Researcher: A phenylalanine on a helix of our target, a Bacillus regulatory protein, is met by both helices of a 77-residue minibinder.

The target sequence is: MSFSHFEKQKAKLFSGVSTVTSNQNEATEKGKIPSMWSLYRERFPHKERQDMKRDTIALYSDYESEEYGAYTFSIGTFADQHEKAANVISLPASEYAVFVSRRGRIEEVVFETWQEIWTWAEKNLRTYTGDYEVYGEQAVNPENAQVAIYIAVDRKK

The starting binder is: NIPGETEEERRRRLIKEKIRILHFMQLKLPRVFLKLYHFDLDNSPMSEEAAKERFKKAREKHMKELKEEIEELKAQL

Modelled complex:
């Protein structure tokens, strides 16, 4: 099981590139996620990202209807302080259910972890205020990657 | 538990619920794989073409597995 622990986090800022999309659109030629990576790499060259020593974050926010509607998809980094970059997103203080994938091929472990999240017995705790995937040092080798996924929850429900 | 539900009605409802979840996973599958083949190619030892093919094959494999599980569950209805 990829579930690791619950973790409380203060409000924080995210900086990167964003688009509004849906799962239906991403299943078709109307999908926006592939071009988002190209834009991110163009605006934030790899060398600059390495110099900052920050994990790459894939963020899902502004859910219209939980897992069934539109959402904002973003690629970027969390900021420790105010940044001058465009497309700053505020994440509220929240508790997270943290899921850590097994080690393996990145195309297998990320999907397996989401399958566990979508069938998770406590999924009713999800708030949909912002969920994210962390692509850090453990994820750089796609043949032997480990990725953490943070799911916003409210255990006081 | 639904009041007045027989054991057979409950069994069928739970199987249908599992099938609905698997259909939802099929819908979500492109979201997962579309972003991964672009991720951090700067550090990857494989070419962009090889990465696209790798992720396409993984997506097809997972889709096939989901379809097979759905068919197995339908056979129990």
């Amino acid at each position: 099981m990829s579930f690791s622990h619950f973790e409380k986090q203060k409000a924080k800022l995210f900086s990167g590139v964003s688009t509004v999309t849906s799962n239906q659109n991403e299943a078709t030629e109307k999908g926006k996620i592939p071009s988002m990576w190209s834009l991110y790499r163009e605006r934030f060259p790899h060398k600059e990202r390495q110099d900052m020593k920050r994990d790459t974050i894939a963020l899902y926010s502004d859910y219209e209807s939980e897992e069934y509607g539109a959402y904002t998809f973003s690629i970027g980094t969390f900021a420790d302080q105010h940044e001058k970059a465009a497309n700053v997103i505020s994440l509220p203080a929240s508790e997270y259910a943290v899921f850590v994938s097994r080690r393996g091929r990145i195309e297998e472990v990320v999907f397996e972890t989401w399958q566990e999240i979508w069938t998770w017995a406590e999924k009713n705790l999800r708030t949909y205020t912002g969920d994210y995937e962390v692509y850090g040092e453990q994820a750089v080798n796609p043949e032997n990657a480990q990725v953490a996924i943070y799911i916003a929850v409210d255990r006081k429900k | 538990n639904i009041p007045g539900e027989t054991e057979e009605e409950r069994r069928r409802r739970l199987i249908k619920e599992k099938i609905r979840i698997l259909h939802f996973m099929q819908l979500k599958l492109p979201r997962v794989f579309l972003k991964l083949y672009h991720f951090d190619l700067d550090n990857s030892p494989m070419s962009e073409e090889a990465a696209k093919e790798r992720f396409k094959k993984a997506r097809e494999k997972h889709m096939k597995e989901l379809k097979e599980e759905i068919e197995e569950l339908k056979a129990q209805l």

How should I read the candidates?

Modeller: Every structure and every shift in binding is computed, not measured. Each candidate is compared with the baseline, the best design so far, and all changes are to the binder.

Researcher: How would you classify A58R?

Modeller: As strongly affinity-reducing in the prediction. Ala58, on the binder's second helix, rests against target Glu107. Arginine could in principle pair with that acid, but no reliable pose emerges, which suggests too little room.

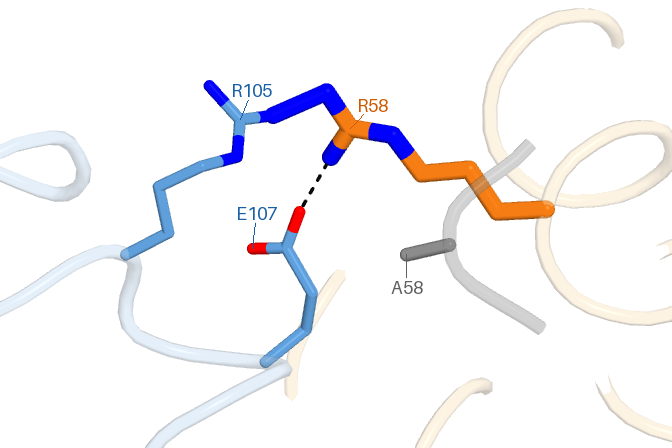
A58R, with the old side chain gray, the new one orange, and target Arg105 and Glu107 blue. Each close-up shows one of several predicted models, with close polar atoms joined by dashes; the description keeps to bonds found in a majority of the models.

Researcher: Is F33L likely to gain or lose affinity?

Modeller: It is predicted to gain a great deal, and becomes the baseline. On the first helix, binder Phe33 touches target Glu107 and Phe111, while leucine keeps only Glu107. Binder His62 gains a hydrogen bond to the Glu107 backbone, so the smaller residue may let its neighbours settle.

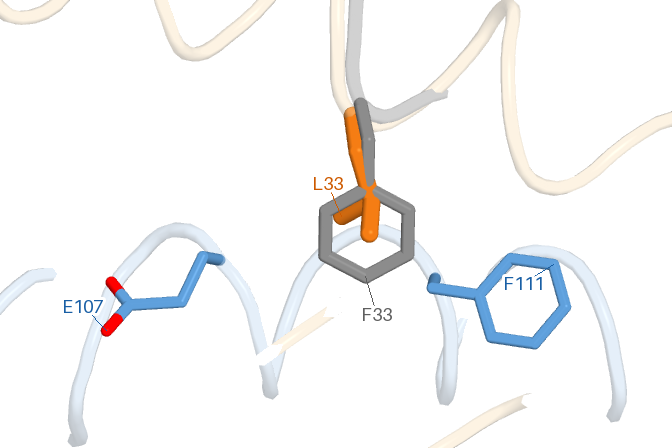
F33L beside target Glu107 and Phe111.

Researcher: How would binding shift with K28I?

Modeller: It is expected to weaken sharply. Binder Lys28 makes a salt bridge to target Glu67 and a hydrogen bond to its backbone. Isoleucine loses both, though it still touches target Asn23 and Trp118. Either the lost bonds or its branched shape could be responsible.

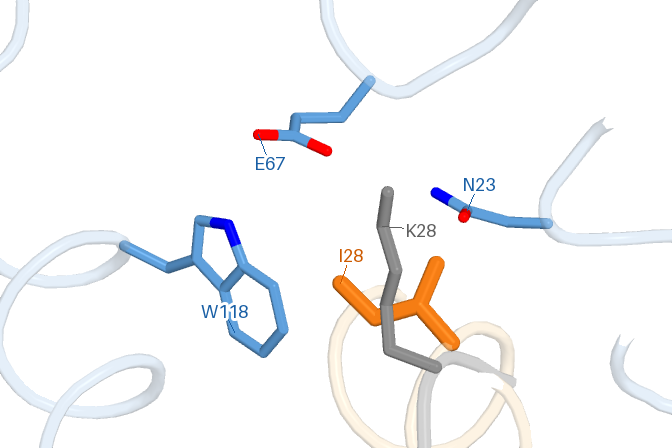
K28I with target Asn23, Glu67 and Trp118.

Researcher: Does K35Y reduce affinity?

Modeller: Yes, predicted affinity falls steeply. Binder Lys35 hydrogen-bonds to Tyr60 and pairs with Glu133 on the target's strands. Tyrosine instead lies against target Ala58, Phe73 and Tyr135, and a large ring may suit this partly polar spot poorly.

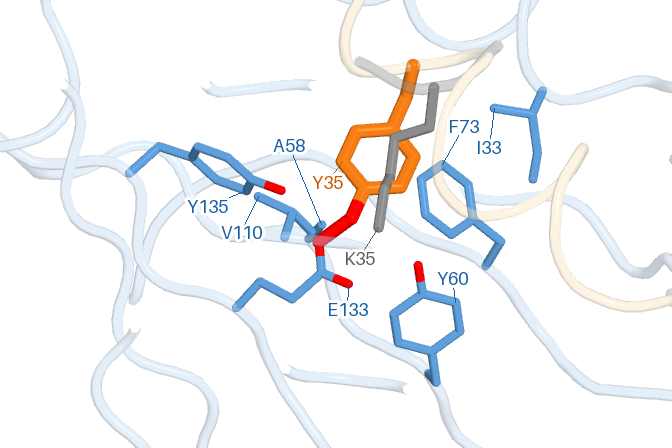
K35Y among target Ala58, Tyr60, Phe73, Glu133 and Tyr135.

Researcher: Is L29Y a gain-of-affinity change?

Modeller: No, modelled binding is far weaker. Binder Leu29 sits against target Phe111, and with tyrosine the complex cannot be placed reliably. Crowding is a plausible cause.

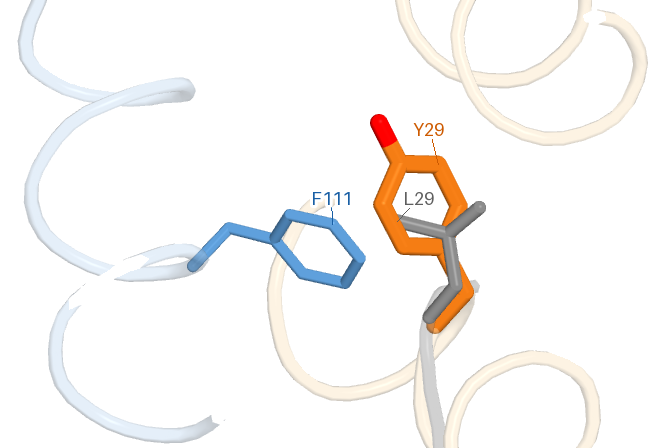
L29Y next to target Phe111.

Researcher: Which class does L36P fall into?

Modeller: Strongly affinity-reducing, as computed. Binder Leu36 nestles among target Ile106, Val110 and Tyr135, whereas proline only grazes Trp37. Lacking a backbone amide hydrogen, proline probably also disturbs the first helix.

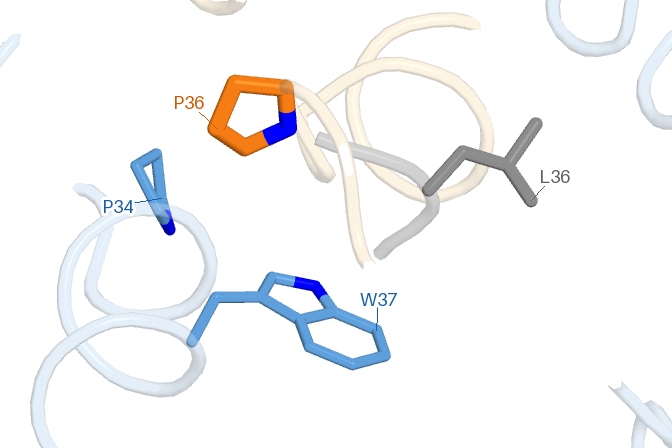
L36P near target Pro34 and Trp37, with the old binder laid onto the new pose.

Researcher: Should I21V+L29Y gain or lose affinity?

Modeller: It is predicted to lose heavily. Binder Ile21 only brushes target Thr119 and Lys123, Leu29 meets Phe111, and the pair of changes leaves no dependable pose. L29Y does that alone, so we learn little about valine.

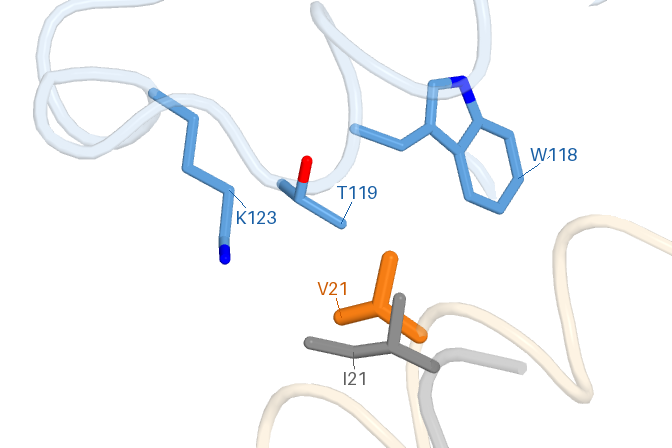
I21V near target Trp118, Thr119 and Lys123.

Researcher: What would D42E do to binding?

Modeller: Weaken it, in the prediction. Binder Asp42 hydrogen-bonds to target His46 and forms a salt bridge with Arg49. Glutamate keeps the charge but merely skims His46, so side-chain length seems to matter.

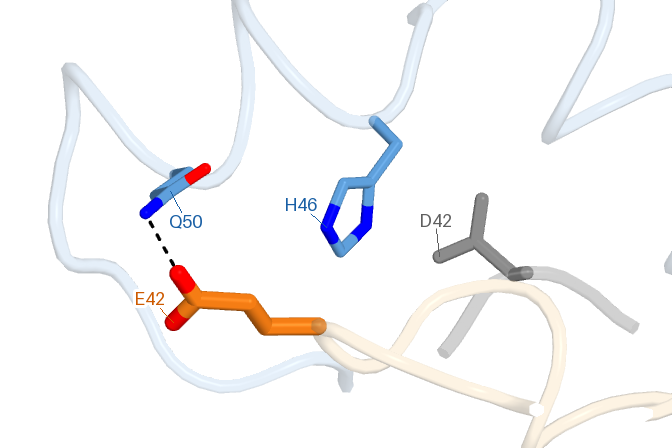
D42E near target His46 and Gln50, with the old binder laid onto the new pose.

Researcher: Does K28A reduce affinity?

Modeller: No, it greatly raises predicted affinity, and joins F33L in the baseline. Alanine gives up target Asn23 and Glu67 but keeps Trp118. Binder Arg31 gains a hydrogen bond to target Tyr60, and binder Leu34 reaches target Ile33. The lysine's salt bridge is thus dispensable, and isoleucine's trouble is probably its shape.

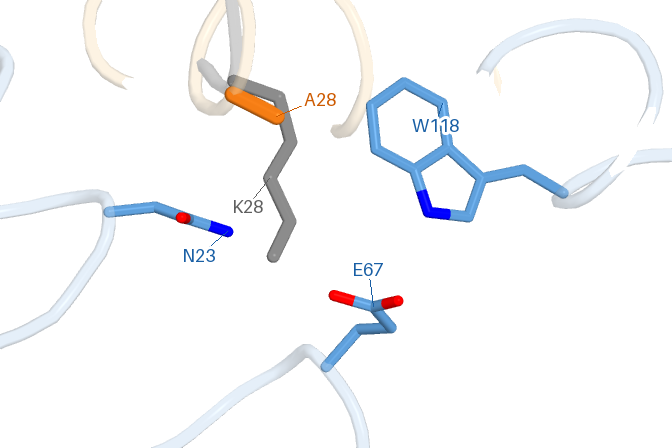
K28A with target Asn23, Glu67 and Trp118.

Researcher: Does A58Y improve affinity?

Modeller: No, the computed loss is large. Tyrosine keeps alanine's contact with target Glu107 and adds Glu108, but binder Arg31 and His38 lose contacts elsewhere. As with arginine, bulk here may keep the binder from seating.

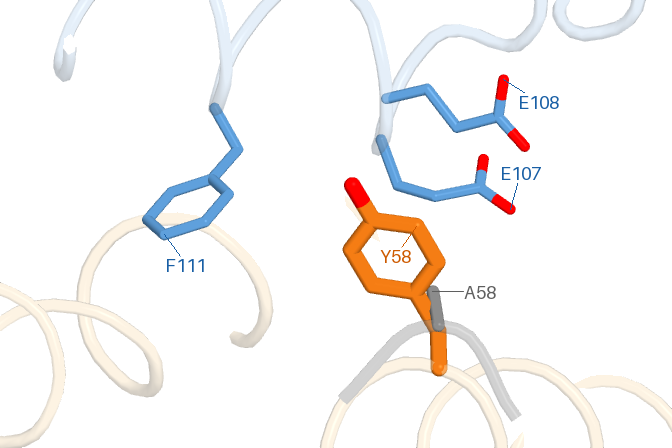
A58Y beside target Glu107, Glu108 and Phe111.

Researcher: How would you classify A28N+L34S?

Modeller: Affinity-reducing, by prediction. Binder Asn28 keeps target Trp118, touches Glu67 and hydrogen-bonds to Asn23. Binder Ser34 keeps target Pro34 but loses leucine's contact with Ile33. Lost nonpolar packing may outweigh the new bond, though neither change is isolated.

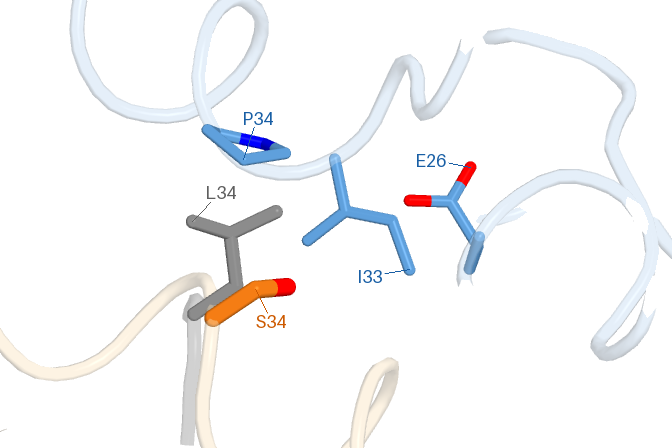
L34S with target Glu26, Ile33 and Pro34.

Researcher: Is K35T+D40V likely to gain or lose?

Modeller: It gains predicted affinity, and both changes enter the baseline. Binder Thr35 touches target Tyr135, giving up lysine's contacts with Ala58 and Phe73 and its salt bridge to Glu133. Binder Val40 settles against target Pro142, which aspartate hardly reaches. Nonpolar packing may help, but the credit belongs to the pair.

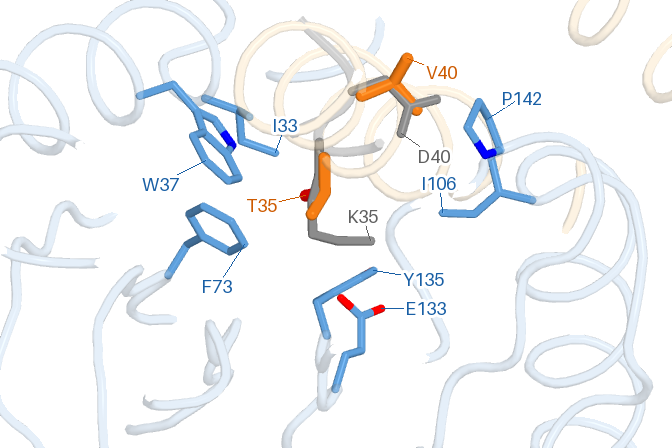
K35T+D40V among target Phe73, Glu133, Tyr135 and Pro142.

Researcher: How would binding shift with H38E?

Modeller: It is expected to stay about level, so the baseline stands. Like histidine, binder Glu38 lies against target Pro34 and Trp37, and it adds a salt bridge and a backbone hydrogen bond with Arg41. Binder Val40 loses target Pro142, perhaps offsetting that.

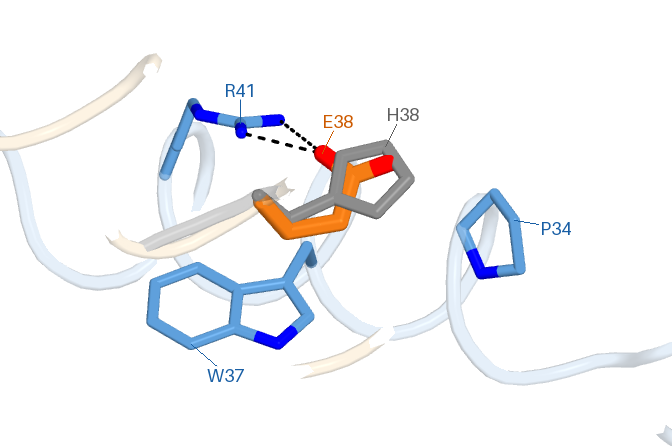
H38E beside target Pro34, Trp37 and Arg41.

Researcher: Does R31Q reduce affinity?

Modeller: No, modelled affinity is about the same, and arginine stays. Glutamine retains contact with target Glu26 and the hydrogen bond to Tyr60. It drops the bond to Asn23 and the salt bridge to Glu67, which apparently contribute little.

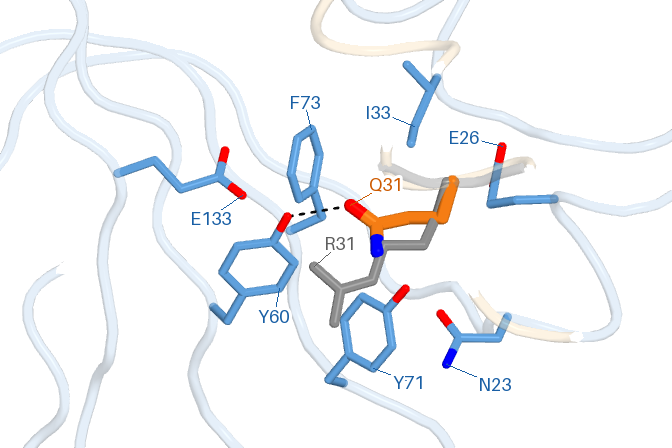
R31Q with target Asn23, Glu26 and Tyr60.

Researcher: Is R31F+L66Y a gain-of-affinity pair?

Modeller: No, predicted binding is much weaker. Binder Phe31 spreads over a patch including target Ile33, Tyr60, Tyr71 and Phe73, but loses arginine's polar bonds. On the second helix, Tyr66 meets target Phe111 as leucine does. Binder Val32, Thr35 and Val40 lose contacts, so either ring may be displacing its neighbours.

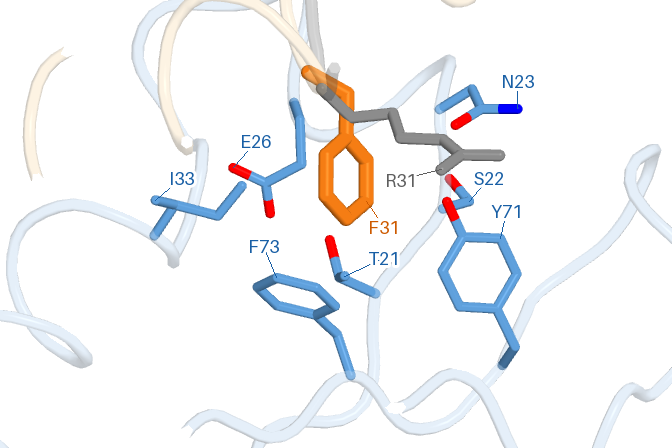
R31F among target Thr21, Glu26, Ile33, Tyr71 and Phe73.

Researcher: Where would you place L36Q+H62M?

Modeller: Neutral in the prediction, and not carried forward. Binder Gln36 keeps leucine's contacts with target Ile106 and Val110 and hydrogen-bonds to Tyr135. Binder Met62 lies against target Glu107 and Glu108, losing histidine's hydrogen bond and its contact with Phe111. The effects could be small or could cancel.

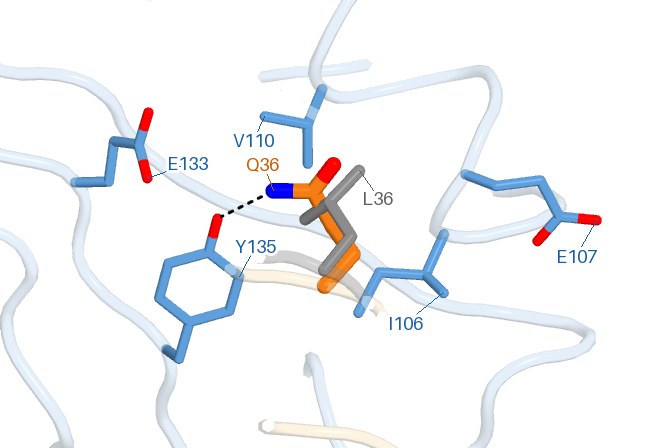
L36Q with target Ile106, Val110 and Tyr135.

Researcher: Would L29V+D42S gain or lose affinity?

Modeller: Likely neither; predicted affinity holds, and so does the baseline. Binder Val29 still meets target Phe111. Binder Ser42 hydrogen-bonds to target Arg41, which may make up for aspartate's lost packing on Trp37 and Arg41 and its salt bridge to Arg49.

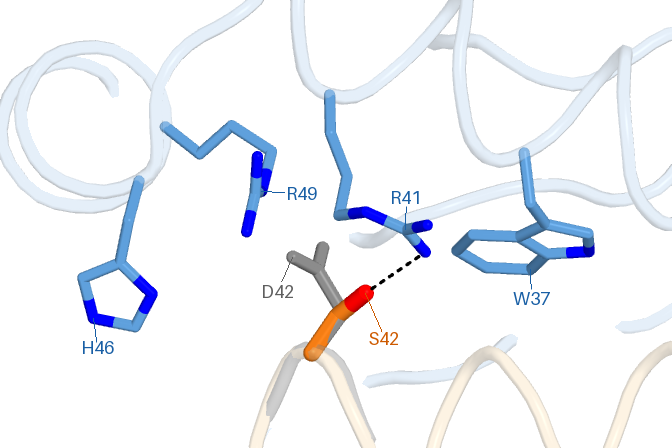
D42S near target Trp37, Arg41, His46 and Arg49.

Researcher: Which design is best overall?

Modeller: F33L+K28A+K35T+D40V, which has a confidently modelled interface and is predicted to bind far better than the start.

Its sequence is: NIPGETEEERRRRLIKEKIRILHFMQLALPRVLLTLYHFVLDNSPMSEEAAKERFKKAREKHMKELKEEIEELKAQL

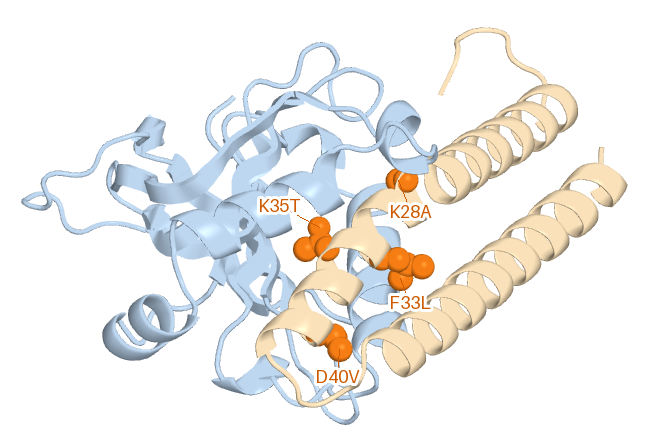
The final complex, with the target pale blue, the binder pale orange, and side chains that differ from the start as orange spheres.

Researcher: What does this target want from a binder?

Modeller: The predictions favor a first helix with a closely fitting, largely nonpolar face. Binder Phe24, Met25 and Ala28 cover target Trp118, while Leu29 and Val32 meet target Phe111. Binder Leu36 and Phe39 lie against target Ile106 and Tyr135. From the second helix, Arg54 pairs with target Glu107 and Glu143.

They favor compact residues on the binder: alanine at 28 and 58, leucine at 33, and threonine at 35 together with valine at 40. Position 31 accepts arginine or glutamine, both bonding to target Tyr60, and 38 accepts histidine or glutamate. Position 42 seems to suit a short polar side chain.

They disfavor bulk at 58, tyrosine at 29 or 35, isoleucine at 28, glutamate at 42 and proline at 36. An extra contact or salt bridge does not by itself improve predicted binding; the fit of the whole face appears to count for more.